Engineer: The target is translation initiation factor IF-1 from Limisphaerales, possibly one domain of it.
Target sequence: MPGRGQWTVDAEVIACLAPGVYRARLANGHELVAFVRGRARMNAPAWQPGDHVQVVLSAYDLSSGQIVWNQESKAL
Starting nanobody sequence: QVKLEESGGGLVQAGRSLRLSCAASEHLSSLAAFGWFRQAPGKERESVAVIYTRIDFTSYADSVKGRFTISRDNAKKTLYLQMNSLKPEDTAVYYCAAVDRKEYGKASWGQGTQVTVSS

Predicted structure:
């Protein structure tokens, strides 16, 4: 993962498509599918429309990206 | 495969500015994405700033927004990172990286340049 030239970018959740799978939008209007990788779904928050997530985005597949988050976050 | 060479790192007092340069061996138009990462001692490498050329998208890590600006000079084949209002937390090795439009699955990396911010 590190070293592949994949940056982490901010995206806004637009909709939940399935458990751990979201439609998201970048600040310039580009939309993509943001997803939680399988095993991490057990600890993932349930993001809502309007929330912001950090997405690992490949230059070769701009249609999707893996969500990463700080798992030490506490409920508000 | 594009070759990348960083320069401009050094020791600087907190609150001051520094500009990093990254010279590329090819025109920047041949790149699908390019930007900067950094790695502080004992920490994982993290994204700092990026331009995704196909969707005309520029992004910054939250920790540097408003202080750092990525830019480029296509004629000089050079990428820049302007770093203002530096903090000790910005101390890291900074890496330029690029992904070629035609060479899938590989990123090119510079050797890194050290930035040390003293309090």
């Amino acid at each position: 993962m590190p070293g592949r030239g994949q940056w982490t970018v901010d995206a806004e959740v637009i909709a939940c498509l399935a458990p751990g799978v979201y439609r998201a939008r970048l600040a310039n209007g580009h939309e993509l599918v943001a997803f939680v990788r399988g095993r991490a779904r057990m600890n993932a928050p349930a993001w809502q429309p309007g929330d912001h997530v950090q997405v690992v985005l490949s230059a070769y597949d701009l249609s999707s990206g893996q969500i990463v988050w700080n798992q030490e976050s506490k409920a508000l | 495969q594009v070759k990348l060479e960083e320069s401009g790192g050094g020791l600087v007092q907190a609150g001051r500015s520094l500009r990093l340069s990254c010279a590329a061996s090819e025109h920047l138009s041949s790149l699908a994405a390019f930007g900067w990462f950094r790695q502080a001692p004992g920490k994982e490498r993290e994204s700092v700033a990026v331009i995704y050329t196909r969707i005309d998208f520029t992004s910054y890590a939250d920790s540097v927004k408003g202080r750092f600006t990525i830019s480029r000079d296509n004629a000089k084949k050079t990428l820049y990172l302007q770093m203002n209002s530096l903090k000790p937390e910005d101390t890291a090795v900074y890496y330029c990286a690029a992904v070629d439009r035609k060479e899938y699955g590989k990123a090119s990396w510079g050797q890194g340049t050290q930035v040390t911010v003293s309090s």
Every structure and every verdict on binding below is computed; none of it is measured in the laboratory.

Engineer: Numbering runs sequentially along each chain. The first variant puts threonine in place of Tyr52, serine in place of Arg54 and threonine in place of Ser59, all in CDR2. How does it fare?

Analyst: It falls far behind the parent sequence in the prediction. Tyr52 packs on target Trp7, Leu57, Ala59 and Leu62, and its side chain hydrogen-bonds to the backbone of Trp7 and Leu57. Arg54 packs on Leu62, and Ser59 on Val9. The model finds no reliable pose for the variant. Losing the large aromatic ring at 52 probably contributes, but the three substitutions can't be separated.

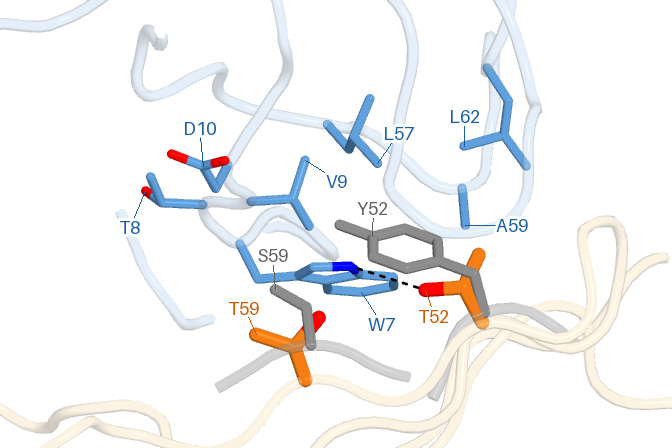
Threonine in place of Tyr52 and of Ser59, near target Trp7, Val9, Leu57 and Leu62; old side chains gray, new ones orange, target residues blue. Throughout, dashed lines are the polar contacts of just the one model drawn; the text counts only contacts that most of the models share.

Engineer: Next, tryptophan in place of Ala33 in CDR1 and leucine in place of Tyr104 in CDR3. What does the model say?

Analyst: Much less likely to bind. Ala33 makes only light contact with target Trp7 and Ala59, while Tyr104 packs on target Tyr60. Again no trustworthy pose emerges. Tryptophan is far bulkier than alanine and may not fit so close to the target, though the loss of Tyr104 could matter as well.

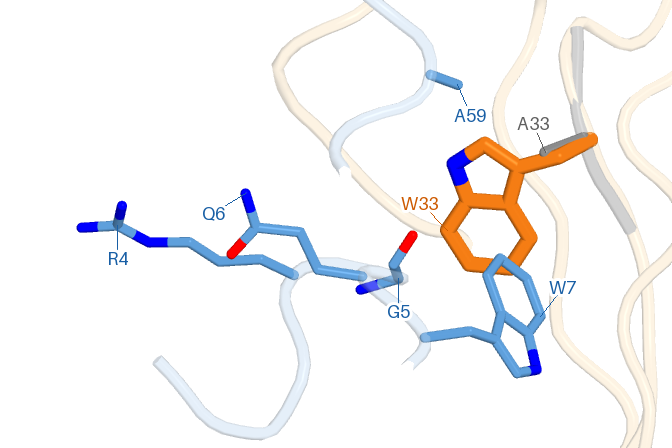
Tryptophan in place of Ala33, laid onto the earlier design's pose, near target Arg4, Gly5, Trp7 and Ala59.

Engineer: And phenylalanine in place of Ile55 in CDR2, with serine in place of Glu103 in CDR3?

Analyst: That is expected to hurt binding badly. Ile55 packs on target His30 and Leu62, and its backbone hydrogen-bonds to Asn28. Glu103 reaches Tyr60 through its own backbone. The variant has no dependable pose. Phenylalanine is also greasy, so its greater size is a likelier problem than its polarity, but the pair leaves the cause open.

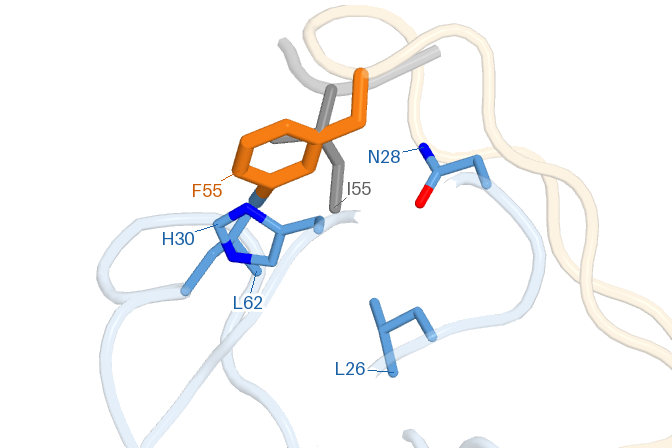
Phenylalanine in place of Ile55, near target Leu26, Asn28, His30 and Leu62.

Engineer: Now phenylalanine in place of Tyr52 and arginine in place of Tyr104.

Analyst: This one comes out ahead, and both substitutions enter the parent sequence. Phe52 gives up the tyrosine's hydrogen bonds but still packs on target Trp7, Leu57 and Ala59, and now on Val9. Arg104 still packs on Tyr60. Some framework contacts with Trp7 and Thr8 disappear, so the contacts don't fully explain the gain. Keeping an aromatic ring among greasy neighbors plausibly helps.

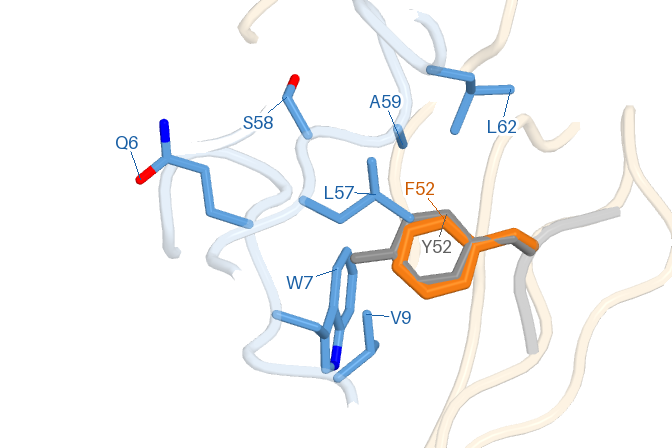
Phenylalanine in place of Tyr52, near target Trp7, Val9, Leu57 and Ala59.

Engineer: With Phe52 in the parent sequence, what about isoleucine there, plus leucine in place of Arg54?

Analyst: By the model, far less likely to bind. Phe52 covers Trp7, Val9, Leu57 and Ala59 of the target, and Arg54 packs on Leu62. No pose can be relied on afterwards. Isoleucine is greasy but smaller and not aromatic, so greasiness alone may not be enough at 52. The change at 54 shares the doubt.

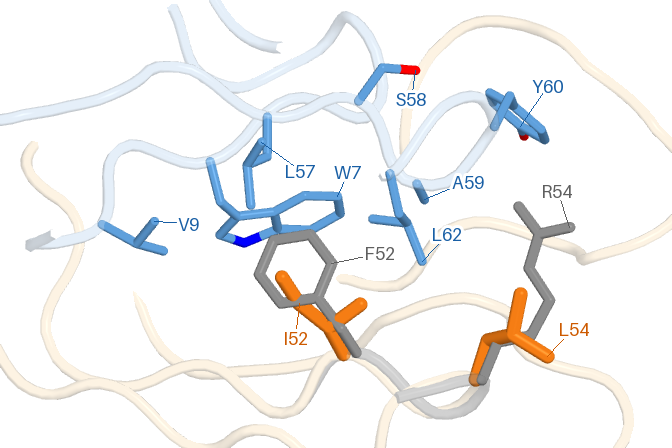
Isoleucine in place of Phe52 and leucine in place of Arg54, near target Trp7, Leu57, Ala59 and Leu62.

Engineer: The next variant carries threonine in place of Ile55, aspartate in place of Glu103 and glycine in place of Arg104.

Analyst: It lands far behind in the prediction, without a credible pose. Ile55 still packs on target His30 and Leu62 and bonds to Asn28 through its backbone. Glu103 now only grazes Tyr60, while Arg104 packs on it. Threonine offers less greasy surface than isoleucine, and glycine has no side chain to pack; either could contribute.

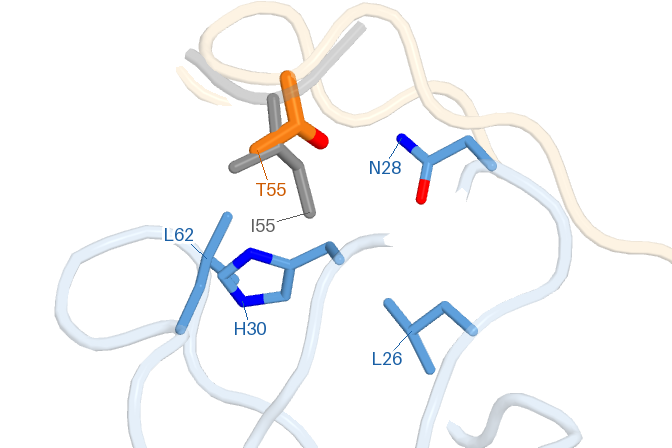
Threonine in place of Ile55, near target Leu26, Asn28, His30 and Leu62.

Engineer: Suppose tyrosine returns in place of Phe52, and arginine replaces Glu103?

Analyst: The prediction is essentially level, so the parent sequence stays. Tyr52 regains its side-chain hydrogen bonds to the backbone of target Trp7 and Leu57, and packs on Leu62 instead of Val9. Residue 103 touches Tyr60 only lightly either way. Both aromatic residues seem workable at 52, although a paired change could hide opposing effects.

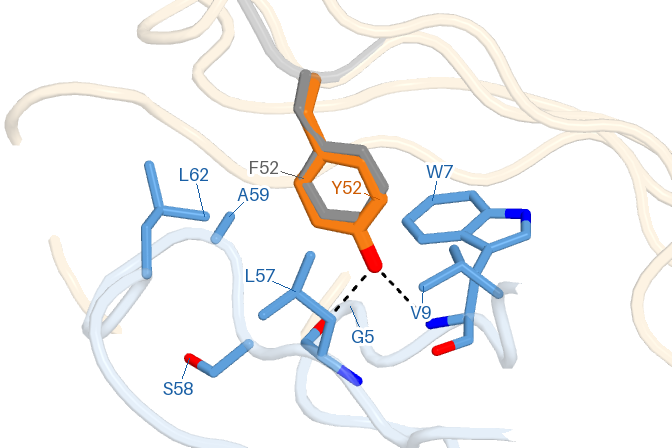
Tyrosine in place of Phe52, near target Trp7, Val9, Leu57 and Leu62.

Engineer: Then methionine in place of Phe34 in CDR1 and aspartate in place of Gly105 in CDR3.

Analyst: More likely to bind, by the model, and both are carried forward. Residue 34 has no steady contact with the target before or after. Gly105 brushes Tyr60; Asp105 also comes lightly near Gly3 and Arg4. Its negative charge may suit positively charged Arg4, but the contacts are faint and don't settle which substitution helps.

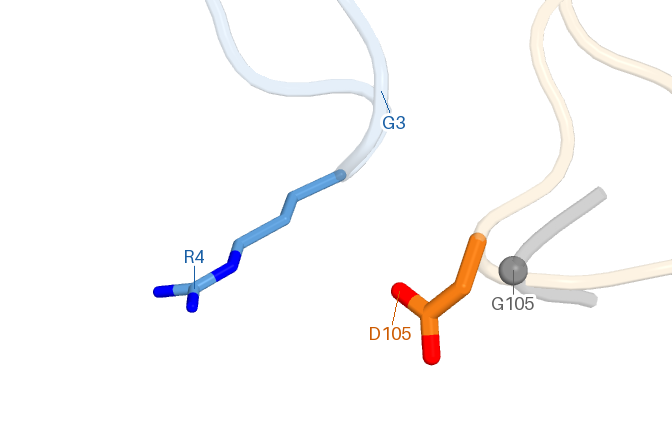
Aspartate in place of Gly105, near target Gly3 and Arg4.

Engineer: What follows from leucine in place of Ala32 in CDR1 and isoleucine in place of Thr53 in CDR2?

Analyst: No clear change is expected, and neither is kept. Leu32 packs on target Ala59 and Tyr60, just as Ala32 does, and residue 53 has no steady contact in either form. Elsewhere, the backbones of Glu103 and Asp105 gain hydrogen bonds to Tyr60, while Arg54 loses Leu62 and Ala107 loses Pro2. Those gains and losses may roughly cancel.

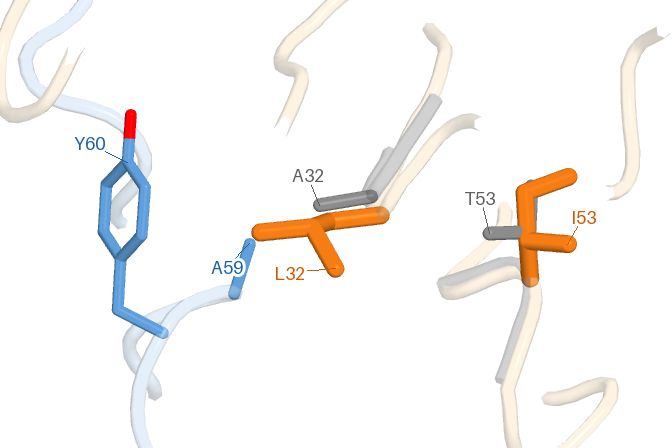
Leucine in place of Ala32 and isoleucine in place of Thr53, near target Ala59 and Tyr60.

Engineer: Two CDR3 substitutions next: proline in place of Arg101 and isoleucine in place of Glu103.

Analyst: This variant comes out behind, plainly though not drastically. Residue 101 only skims target Tyr60 in both forms. Ile103 and Asp105 gain backbone hydrogen bonds to Tyr60, but Asp100 loses its own, and Ala107 loses its packing on Pro2. The mixed contacts don't say which substitution is to blame.

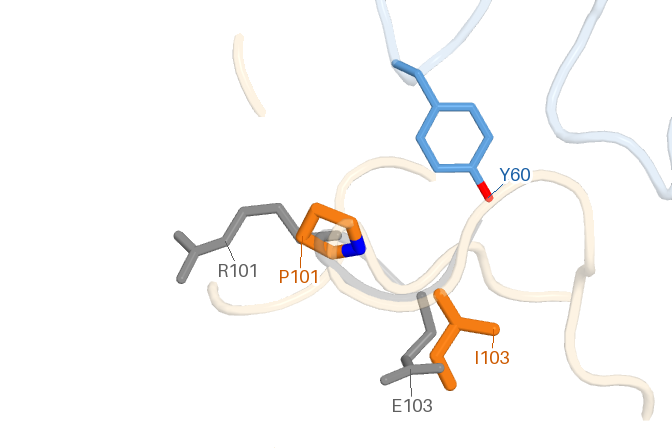
Proline in place of Arg101 and isoleucine in place of Glu103, near target Tyr60.

Engineer: How about histidine in place of Phe52, methionine in place of Phe57 and proline in place of Ala107?

Analyst: Expected to hurt severely, with no pose to trust. Phe52 packs on target Trp7, Val9, Leu57 and Ala59; Phe57, also in CDR2, packs on Val9, Leu26 and Asn28; Ala107, in CDR3, packs on Pro2. Histidine is aromatic but more polar than phenylalanine, which may suit this greasy patch poorly. The other two remain possible causes.

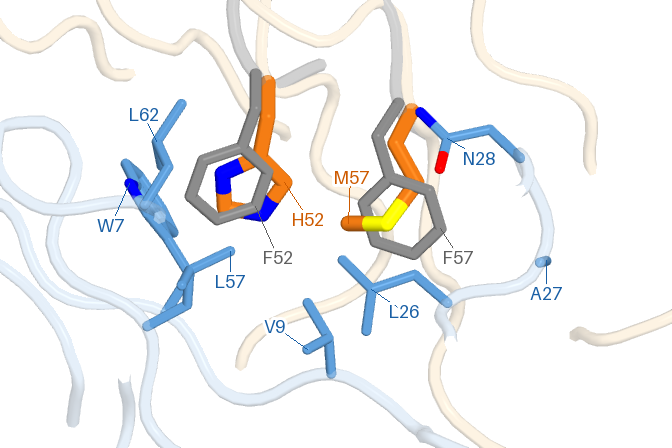
Histidine in place of Phe52 and methionine in place of Phe57, near target Trp7, Val9, Leu26 and Leu57.

Engineer: And leucine in place of Phe52, with glycine back in place of Asp105?

Analyst: Far behind again, and the model offers no firm pose. Leucine keeps position 52 greasy but removes the ring that covers target Trp7 and Leu57, a plausible weakness. Glycine also removes the charge near Arg4, so the loss can't be pinned on either.

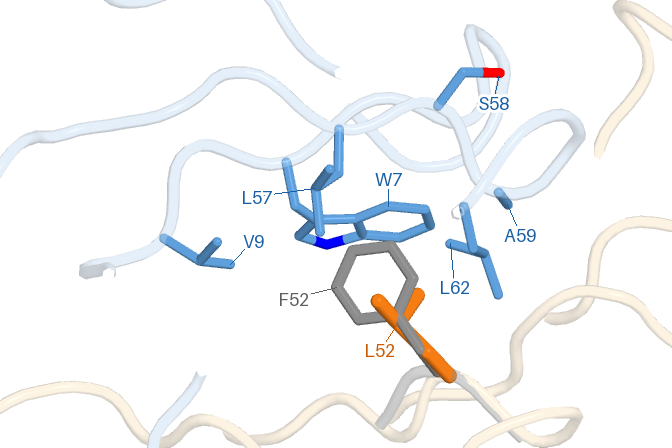
Leucine in place of Phe52, near target Trp7, Val9, Leu57 and Ala59.

Engineer: Now alanine in place of Val50 and tryptophan in place of Arg54, both in CDR2.

Analyst: Binding looks much less likely in the model, and the pose is unreliable. Val50 packs on target Trp7, and Arg54 on Leu62. Alanine has less surface to offer Trp7, while tryptophan is bulky; either may contribute.

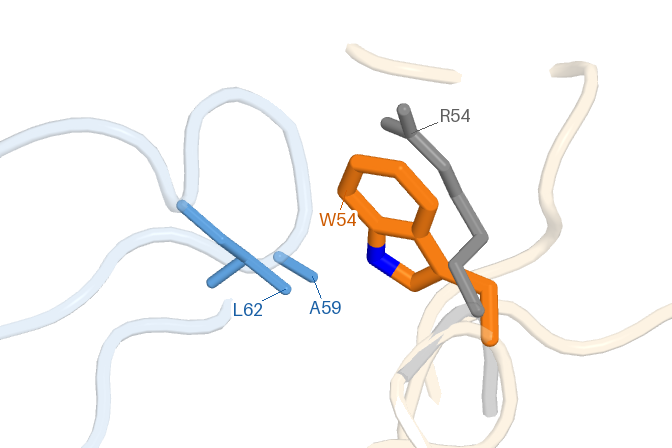
Tryptophan in place of Arg54, near target Ala59 and Leu62.

Engineer: Leucine in place of Ala32 comes up again, this time with leucine in place of Phe57.

Analyst: The prediction drops sharply, and no pose stands out. Leucine at 32 came out level beside isoleucine at 53, so suspicion leans toward position 57. There, Phe57 packs on target Val9, Leu26 and Asn28, and leucine lacks its broad aromatic face. That remains an inference, since the pair isn't split.

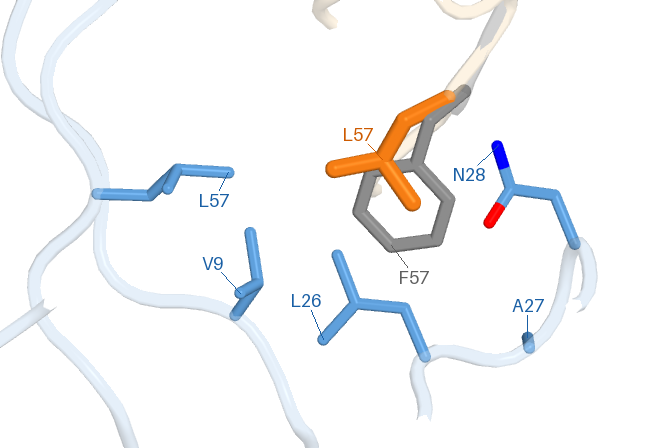
Leucine in place of Phe57, near target Val9, Leu26, Asn28 and Leu57.

Engineer: Leucine in place of Ala32 once more, joined by proline in place of Arg101 and leucine in place of Ala107?

Analyst: This variant comes out ahead, and all three substitutions join the parent sequence. Leu32 packs on target Ala59 and Tyr60; Pro101 has no steady contact; Leu107 packs on Gly3 where Ala107 packed on Pro2. Phe52 also reaches Leu62, and Glu103's backbone bonds to Tyr60, though Asp100's no longer does. Larger greasy side chains at 32 and 107 may help, but credit belongs to the set.

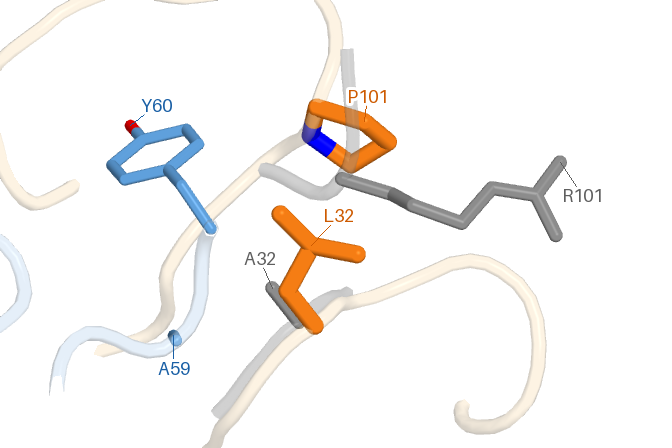
Leucine in place of Ala32 and proline in place of Arg101, near target Ala59 and Tyr60.

Engineer: Finally, asparagine in place of Asp100, tyrosine in place of Asp105 and asparagine in place of Leu107, all in CDR3.

Analyst: It ranks far behind, so the parent sequence stands. Yet residue 100 still grazes target Tyr60, residue 105 keeps its backbone hydrogen bond there, and Asn107's side chain bonds to the backbone of Gly5 in place of Leu107's packing on Gly3. These contacts don't explain so large a drop.

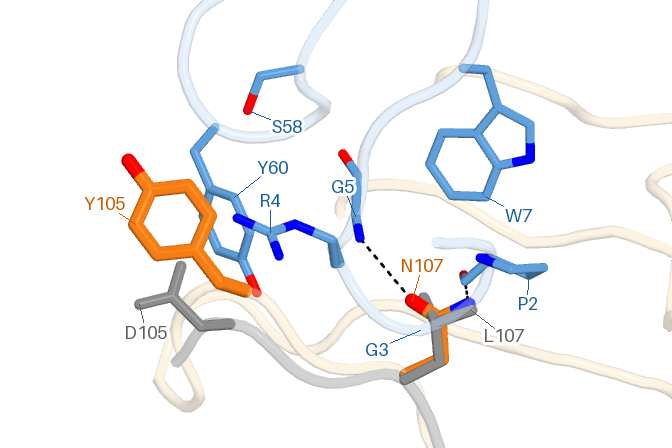
Asparagine in place of Leu107 and tyrosine in place of Asp105, near target Gly3, Arg4, Gly5 and Tyr60.

Engineer: Which sequence is best overall, then?

Analyst: The one with Leu32, Met34, Phe52, Pro101, Arg104, Asp105 and Leu107, predicted to be far better than the start.
Final nanobody sequence: QVKLEESGGGLVQAGRSLRLSCAASEHLSSLLAMGWFRQAPGKERESVAVIFTRIDFTSYADSVKGRFTISRDNAKKTLYLQMNSLKPEDTAVYYCAAVDPKERDKLSWGQGTQVTVSS

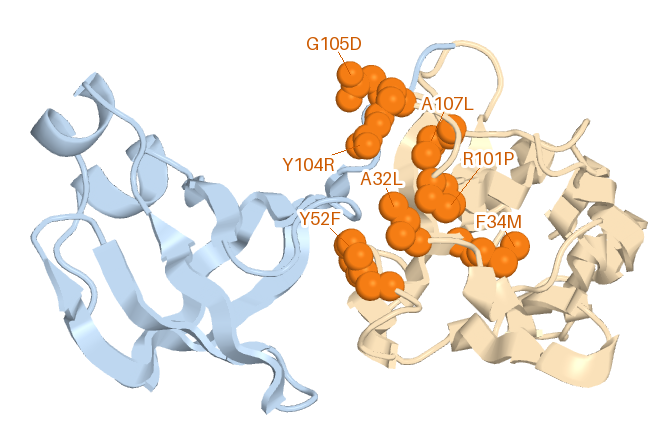
The whole final complex, with the target pale blue, the nanobody pale orange, and side chains that differ from the start as orange spheres.

Engineer: What does this target want from a binder?

Analyst: The predictions favor a greasy, aromatic CDR2 against target Trp7, Val9, Leu26, Leu57 and Leu62. Position 52 wants phenylalanine or tyrosine; threonine, isoleucine, histidine and leucine all appear in variants that fall far behind. Phenylalanine at 57, isoleucine at 55 and valine at 50 are best kept, since every variant that changes them does badly, though always alongside other substitutions.

Around target Ala59 and Tyr60, leucine at 32 is acceptable and belongs to a winning set, while tryptophan at 33 is a risk. In CDR3, the backbones of Glu103 and Asp105 bond to Tyr60 in the final model. Aspartate at 105 and leucine at 107 sit in the best sequence, but neither is proven alone.

Avoid trimming or polarizing the CDR2 core, and don't judge a variant by its contacts alone: the last one keeps several and still ranks far behind.